# Reading a Nanobody Interface on a DUF5678 Protein

The target, a DUF5678 domain-containing protein from Chloroflexota: MGIVLKEPTLVWQIEQLASQSTRPVEQVLEMAVRTYLDERECDAIHIETEAFWAMHDELLSKFTGQYVAMFHGDVIDYGPDASILEQRVRERLGLLPVLIAPVEPGPRRDLRWRGGRIEAAR

The starting binder, a nanobody (VHH) of 123 residues: QVKLEESGGGSVQAGGSLRLSCAASGHTADYPYMGWFRQVPGKEREGVARINLIMDRAWYADSVRDRFTISQDNAKNTVYLQMNSLKLEDTAIYYCTLMPSGDWRYNPPNNVWGQGTQVTVSS

Structure prediction before any mutation:
Amino acid sequence: MGIVLKEPTLVWQIEQLASQSTRPVEQVLEMAVRTYLDERECDAIHIETEAFWAMHDELLSKFTGQYVAMFHGDVIDYGPDASILEQRVRERLGLLPVLIAPVEPGPRRDLRWRGGRIEAAR
Amino acid sequence: QVKLEESGGGSVQAGGSLRLSCAASGHTADYPYMGWFRQVPGKEREGVARINLIMDRAWYADSVRDRFTISQDNAKNTVYLQMNSLKLEDTAIYYCTLMPSGDWRYNPPNNVWGQGTQVTVSS
């Protein structure tokens, strides 16, 4: 079963963009969908990141030296190995965005991973 | 195999209290949440209270906030729902559940459900 675009103005606009950039319509559509999915993932990880830092003191008291998995503003799993934690969470949640972050002392810092994994500083 | 054992239901006069219990056994590691939904016959199940077992953090439906308290005993894999100041509208079948997600709108097929416990509030 395929997906069909039915909005005529949208179809026309995509066709114009494809012509303007000398690209197949399918490529323009794939780029647009990929961009949308990336933006949704980034938005979700931003929400989880804010939740992580909002509860950071509590996380330190419970999980220092471990990783936590954040989903919908809450801790849903944790463990000492980020890769094992990520695998376990992916089996449960599939493609849904999850933030995996190390619980370490120190001030708020940028978390560099997207899609559920944070590389440890150092 | 995961099992839920519910207890504590019954009849009470309005303004009274009841305490529900739900004990989980088996492989529970995939379920960070436990809680209760309730159902009046002919209506959809509605969420009542849930607790994140990892963070010990509770959430409540607006209709029960300040009257109900959910808590856990980690050693026994058991959660409790203390229901105070009960109203006629609290009459329902209360279902304990294990949940992989805390989102009430995600009614996933993967929740584990108890058999249900009748709570009846009379005037």
């Amino acid at each position: 079963m395929g997906i069909v675009l039915k909005e005529p103005t949208l179809v026309w606009q995509i066709e114009q963009l494809a012509s303007q950039s000398t690209r197949p319509v399918e490529q323009v559509l794939e780029m647009a969908v990929r961009t949308y999915l990336d933006e949704r993932e980034c938005d979700a990880i931003h929400i989880e990141t804010e939740a992580f830092w909002a509860m950071h003191d509590e996380l330190l008291s419970k999980f220092t030296g471990q990783y936590v998995a954040m989903f919908h503003g809450d801790v849903i799993d944790y463990g000492p190995d980020a890769s094992i934690l990520e695998q376990r969470v992916r089996e449960r949640l599939g493609l849904l965005p999850v933030l995996i972050a190390p619980v370490e002392p120190g001030p708020r810092r940028d978390l560099r991973w997207r899609g559920g994994r944070i590389e440890a500083a150092r | 195999q995961v099992k839920l054992e519910e207890s504590g239901g019954g009849s009470v006069q309005a303004g009274g209290s009841l305490r529900l219990s739900c004990a989980a056994s088996g492989h529970t590691a995939d379920y960070p949440y436990m809680g209760w939904f309730r159902q009046v016959p002919g209506k959809e199940r509605e969420g009542v209270a849930r607790i994140n077992l990892i963070m010990d953090r509770a959430w409540y439906a607006d209709s029960v906030r300040d009257r109900f308290t959910i808590s856990q005993d980690n050693a026994k894999n058991t959660v409790y729902l203390q229901m105070n100041s009960l109203k006629l509208e609290d009459t329902a079948i209360y279902y304990c559940t294990l949940m992989p997600s805390g989102d009430w709108r995600y009614n996933p097929p993967n929740n584990v459900w108890g058999q249900g416990t009748q709570v009846t509030v009379s005037s």

Residues are numbered sequentially along each chain, not by an antibody scheme. The site centers on a target strand running from Asp74 to Tyr78. The binder's CDR2 loop spans this strand and the target's helical Glu58, Leu59, Lys62 and Phe63. CDR1 meets the strand and target Arg92, while CDR3 reaches His72 in a target loop.

All structures and binding effects here, however plausible, are computed rather than measured.

## 1. Tyr33Phe

Binder Tyr33, in CDR1, hydrogen-bonds to target Asp74 and rests against Ile76. Is Tyr33Phe likely to improve, impair or maintain binding?

It likely improves binding, and this variant becomes the working design. Phe33 lies against both target residues without the hydrogen bond, and binder Met55 gains packing against target Lys62. The hydroxyl may not repay the cost of shedding its water, leaving a plain ring better suited here.

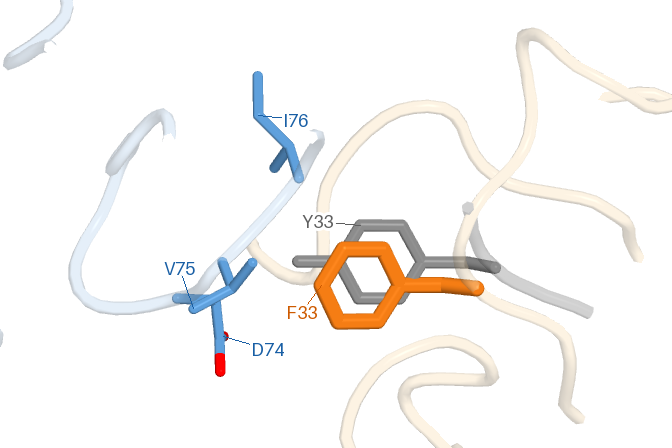
Tyr33Phe is shown with the old side chain in gray, the new one in orange, and target Asp74, Val75 and Ile76 in blue. Throughout, dashed lines are the polar contacts of just the one model drawn; the text goes by what most predictions agree on, which may be fewer bonds.

## 2. Asp103Thr

In CDR3, binder Asp103 touches target His72. Does Asp103Thr make a better, worse or equivalent binder?

The prediction is a worse binder, so Asp103 stays. Thr103 still touches target His72, and the contacts alone do not explain the loss.

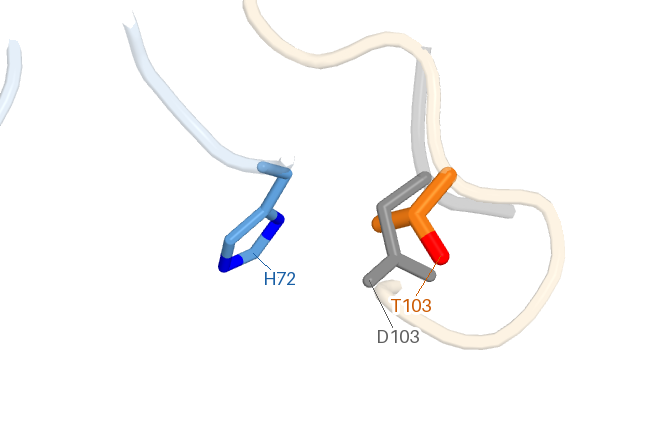
Asp103Thr is shown beside target His72.

## 3. Pro109Glu

Binder Pro109, in CDR3, has no lasting contact with the target. Does Pro109Glu help, hurt or make no difference?

It is predicted to help and joins the working design. Glu109 makes no lasting contact either, so any benefit is presumably indirect, perhaps through loop flexibility or overall charge.

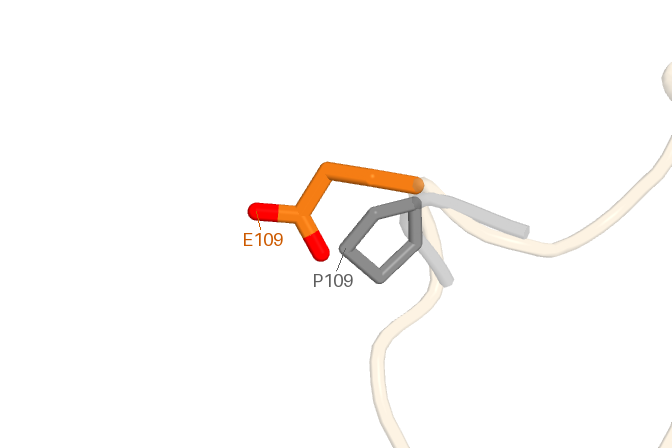
Pro109Glu is shown with no target residue close enough to draw.

## 4. Pro108Arg

The binder's neighboring Pro108 also stays clear of the target. Following Pro108Arg, how does binding compare with the working design?

Predicted binding is comparable, and the change is not kept. Arg108 finds no stable partner, and a new contact between binder Ser101 and target His72 brings no evident gain.

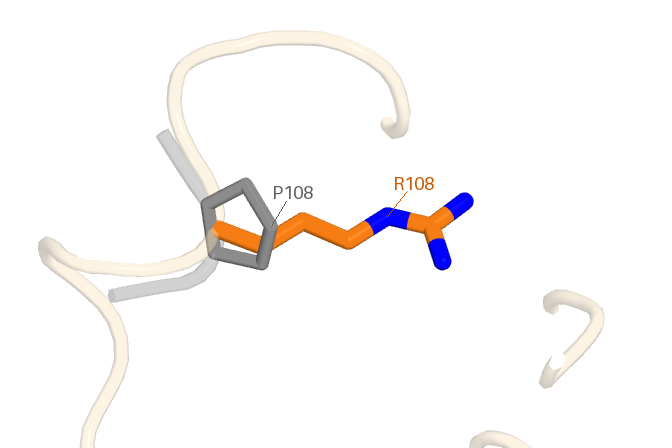
Pro108Arg appears without nearby target residues.

## 5. Asn52Ser

In CDR2, binder Asn52 hydrogen-bonds to target Asp74 and the backbone of target Val75. Should Asn52Ser improve, impair or maintain binding?

It likely maintains binding, and Asn52 stays. The shorter serine loses both bonds and has no persistent target contact. This suggests that the bonds add little net strength, perhaps because water can replace them.

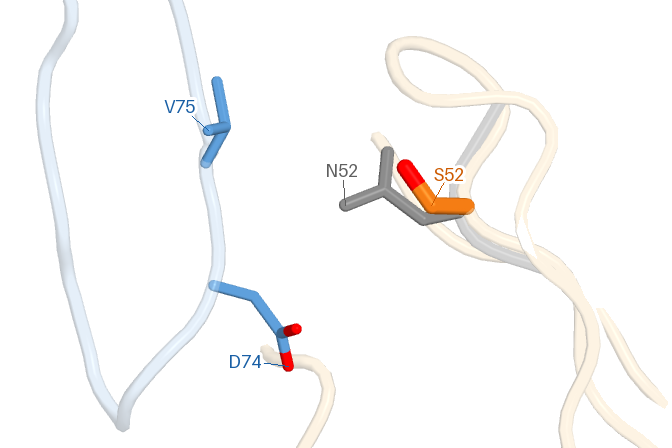
Asn52Ser is shown with target Asp74 and Val75.

## 6. Asp30Tyr

Binder Asp30, in CDR1, lies against target Arg92 and forms a salt bridge with it. Is the Asp30Tyr variant better, worse or equivalent?

It is modelled as equivalent and is not adopted. Tyr30 stays against target Arg92 and hydrogen-bonds to target Glu91, which may offset the lost salt bridge.

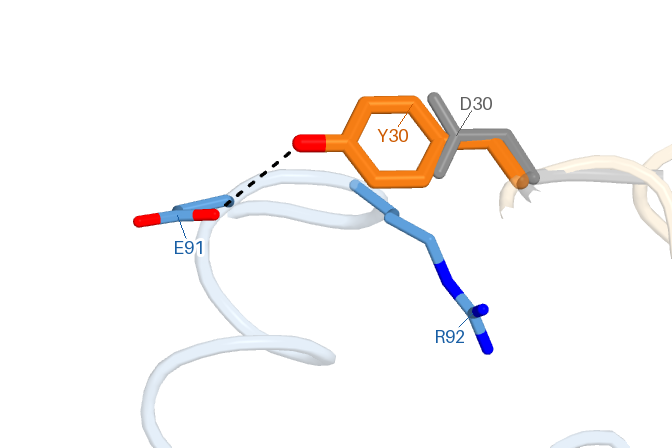
Asp30Tyr is shown with target Glu91 and Arg92.

## 7. Asn52Lys and Trp59Lys

In CDR2, binder Asn52 bonds to target Asp74 and Val75, while binder Trp59 has no regular target partner. Together, do Asn52Lys and Trp59Lys help, hurt or leave binding alone?

They are predicted to hurt greatly, and both are dropped. No reliable bound arrangement emerges, so the new contacts are unknown. Since serine is tolerated at 52, lost hydrogen bonds seem an insufficient reason. Lysine may crowd the strand, or Trp59 may support the binder's fold, but neither change is isolated.

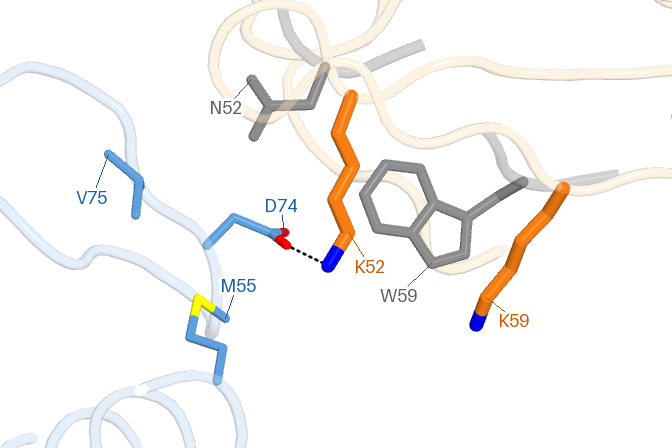
Asn52Lys and Trp59Lys are shown with the target's Met55, Asp74 and Val75.

## 8. Pro32Phe and Arg57Ser

Binder Pro32, in CDR1, sits against target Ile76, and binder Arg57, in CDR2, forms a salt bridge with target Glu58. After Pro32Phe and Arg57Ser, how does the variant compare with the working design?

It is expected to bind far worse and is discarded. Its placement on the target is too uncertain to read contacts from. A bulky ring in proline's place, the missing positive charge, or both could be responsible.

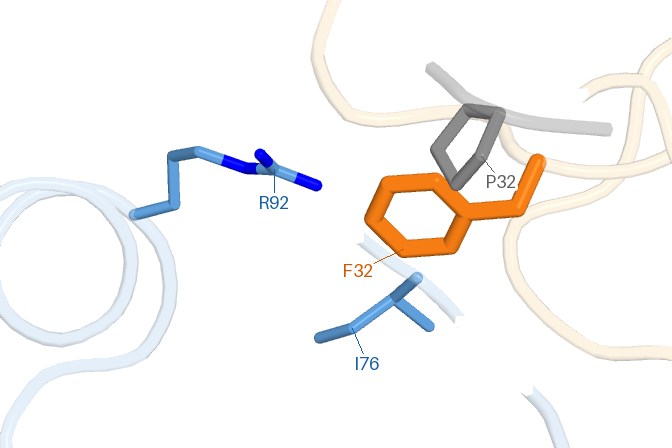
Pro32Phe is shown with target Ile76 and Arg92.

## 9. Tyr106His

In the working design, Tyr106 of CDR3 nestles against target Phe71, His72 and Leu96. Would Tyr106His improve, impair or maintain binding?

It likely impairs binding severely and is not kept. His106 has no stable hold on the target, and binder Asn52 loses its hydrogen bond to target Asp74. The smaller, more polar ring probably suits this largely hydrophobic patch poorly.

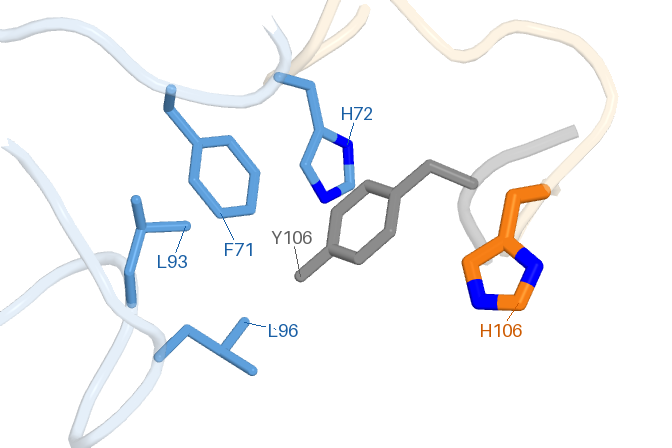
Tyr106His is shown with target Phe71, His72, Leu93 and Leu96.

## 10. Asp30Val and Pro32Thr

In CDR1, binder Asp30 pairs with target Arg92, and binder Pro32 touches target Ile76. Do Asp30Val and Pro32Thr give a better, worse or equivalent binder?

They give a far worse predicted binder, and neither is retained. Val30 only grazes target Arg92. Thr32 stays against target Ile76 and hydrogen-bonds to its backbone and to target Arg92, which also bonds to the backbone of binder Pro100.

Elsewhere, binder Asn52 and Ser101 lose their respective hydrogen bonds to target Asp74 and His72, and binder Met55 loses its packing against target Lys62. The new bonds may come at the price of a shifted interface. Tyrosine is tolerated at 30, which casts suspicion on replacing Pro32 without proving it the cause.

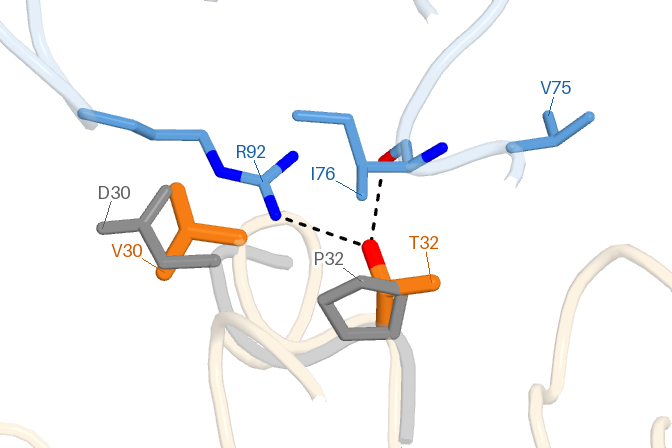
Asp30Val and Pro32Thr are shown with target Val75, Ile76 and Arg92.

## 11. Pro100Leu and Tyr106Phe

In CDR3, binder Pro100 just brushes target Ile76, while binder Tyr106 meets target Phe71, His72 and Leu96. Are Pro100Leu and Tyr106Phe together helpful, harmful or neutral?

They are predicted to help, and both enter the working design. Leu100 reaches target Leu93, as does Phe106, which also keeps tyrosine's partners. Binder Ser101 settles against target His72. Fuller coverage of the hydrophobic patch is a plausible reason, though neither change can be credited alone.

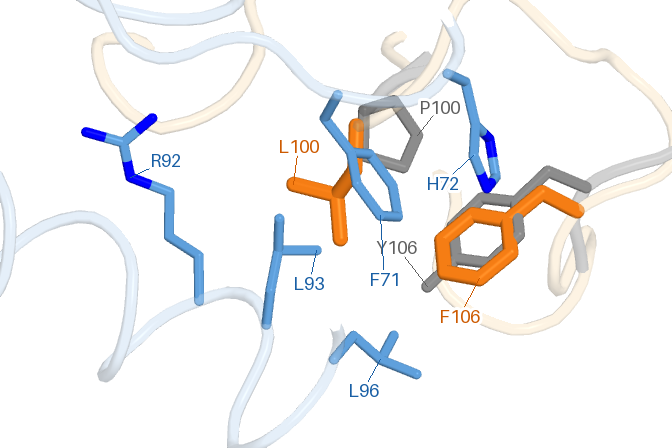
Pro100Leu and Tyr106Phe are shown with target Phe71, His72, Arg92, Leu93 and Leu96.

## 12. Phe106Leu

Binder Phe106 now contacts target Phe71, His72, Leu93 and Leu96. Following Phe106Leu, how does binding compare with the working design?

Computed binding is far worse, so Phe106 stays. Leu106 retains only target Phe71 and Leu96, while binder Leu100 and Ser101 lose their packing against target Leu93 and His72, respectively. Hydrophobicity alone seems insufficient: a broad, flat ring may be needed to span the patch and position its neighbors.

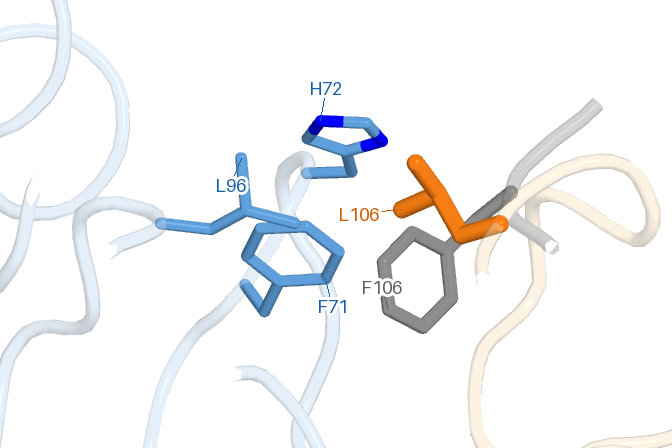
Phe106Leu is shown with target Phe71, His72 and Leu96, the old binder overlaid on the new pose.

## 13. Ala58Pro and Asp103Asn

Binder Ala58, in CDR2, has no consistent target contact, and binder Asp103 touches target His72. Are Ala58Pro and Asp103Asn likely to improve, impair or maintain binding?

They likely maintain it and are not carried forward. Pro58 stays off the target and Asn103 keeps the His72 contact, though binder Leu100 parts from target Leu93. Asparagine resembles aspartate in outline, unlike the threonine tried earlier, so shape may matter more than charge at 103. The paired change leaves this tentative.

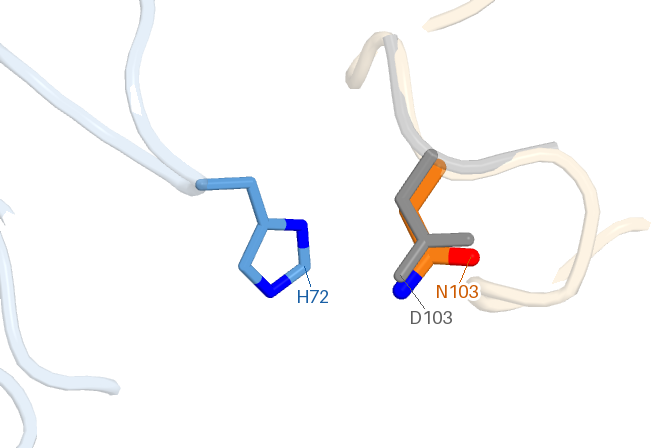
Asp103Asn is shown beside target His72.

## 14. Asn107Gly

Binder Asn107, in CDR3, does not steadily engage the target. Is the Asn107Gly variant better, worse or equivalent?

It is predicted to be equivalent and is set aside. Glycine also lacks a target partner, and the side chain here appears dispensable.

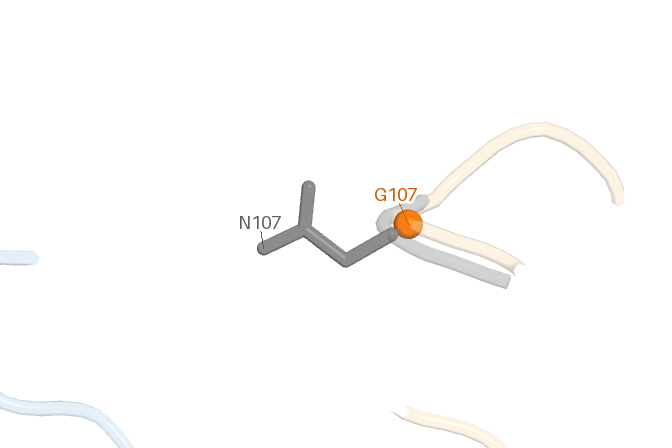
Asn107Gly is shown with no target residue in drawing range.

## 15. Ala58Pro and Asn107Gly

Neither Ala58 nor Asn107 of the binder holds on to the target. Does combining Ala58Pro with Asn107Gly help, hurt or prove neutral?

The pair is modelled as neutral, leaving the working design unchanged. Neither new residue engages the target, and binder Ile54 loses contact with target Val75 at no apparent cost.

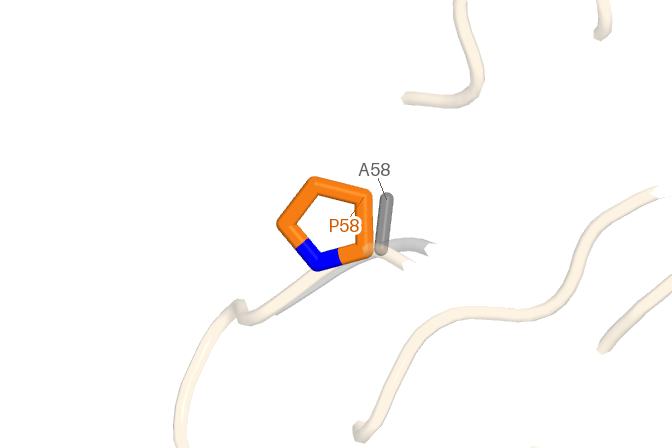
Ala58Pro appears without nearby target residues.

## 16. Asn110Leu

Binder Asn110, in CDR3, makes no sustained target contact. After Asn110Leu, how does the variant compare with the working design?

It is expected to bind comparably and is not kept. Leu110 makes no sustained contact either, so its hydrophobic side chain probably buries no target surface.

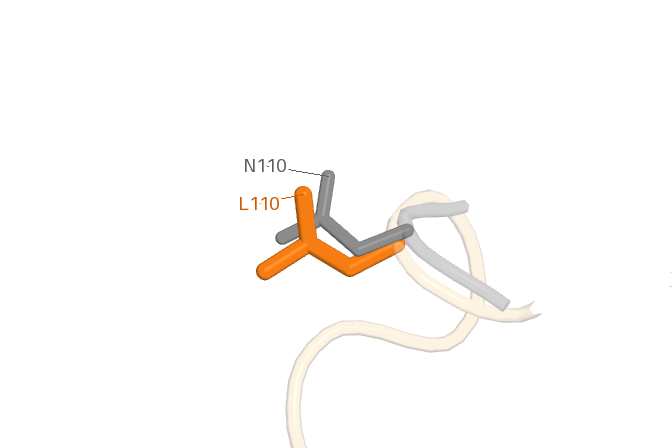
Asn110Leu is shown with no target residue close enough to draw.

## What the target wants

The best design overall carries Tyr33Phe, Pro100Leu, Tyr106Phe and Pro109Glu, and is predicted to bind far better than the start, with a confidently modelled interface.

Its sequence: QVKLEESGGGSVQAGGSLRLSCAASGHTADYPFMGWFRQVPGKEREGVARINLIMDRAWYADSVRDRFTISQDNAKNTVYLQMNSLKLEDTAIYYCTLMLSGDWRFNPENNVWGQGTQVTVSS

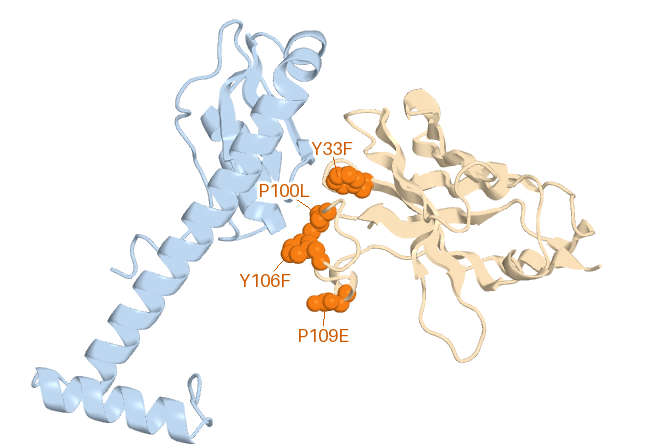
The final complex is shown with the target in pale blue, the binder in pale orange, and side chains that differ from the start as orange spheres.

The predictions favor hydrophobic coverage of the target's Phe71, His72, Leu93 and Leu96 patch, using phenylalanine at binder position 106 together with leucine at 100. They also favor phenylalanine at 33 beside target Asp74 and, for reasons the contacts do not reveal, glutamate at 109.

In CDR2, binder Ile54 and Met55 cover the surface around target Phe63 and Val75, although no variant tests them. Binder Pro32 against target Ile76, and binder Arg57 opposite target Glu58, look worth preserving on the evidence of paired changes. Binder position 30 accepts aspartate or tyrosine, 52 accepts asparagine or serine, and 103 accepts aspartate or apparently asparagine.

The predictions disfavor histidine or leucine at binder position 106, threonine at 103, lysines at 52 and 59 together, and both pairs that replace Pro32. The changes tried at 58, 107, 108 and 110 offer no predicted gain. Overall, well-fitted nonpolar side chains appear to serve this target better than added hydrogen bonds.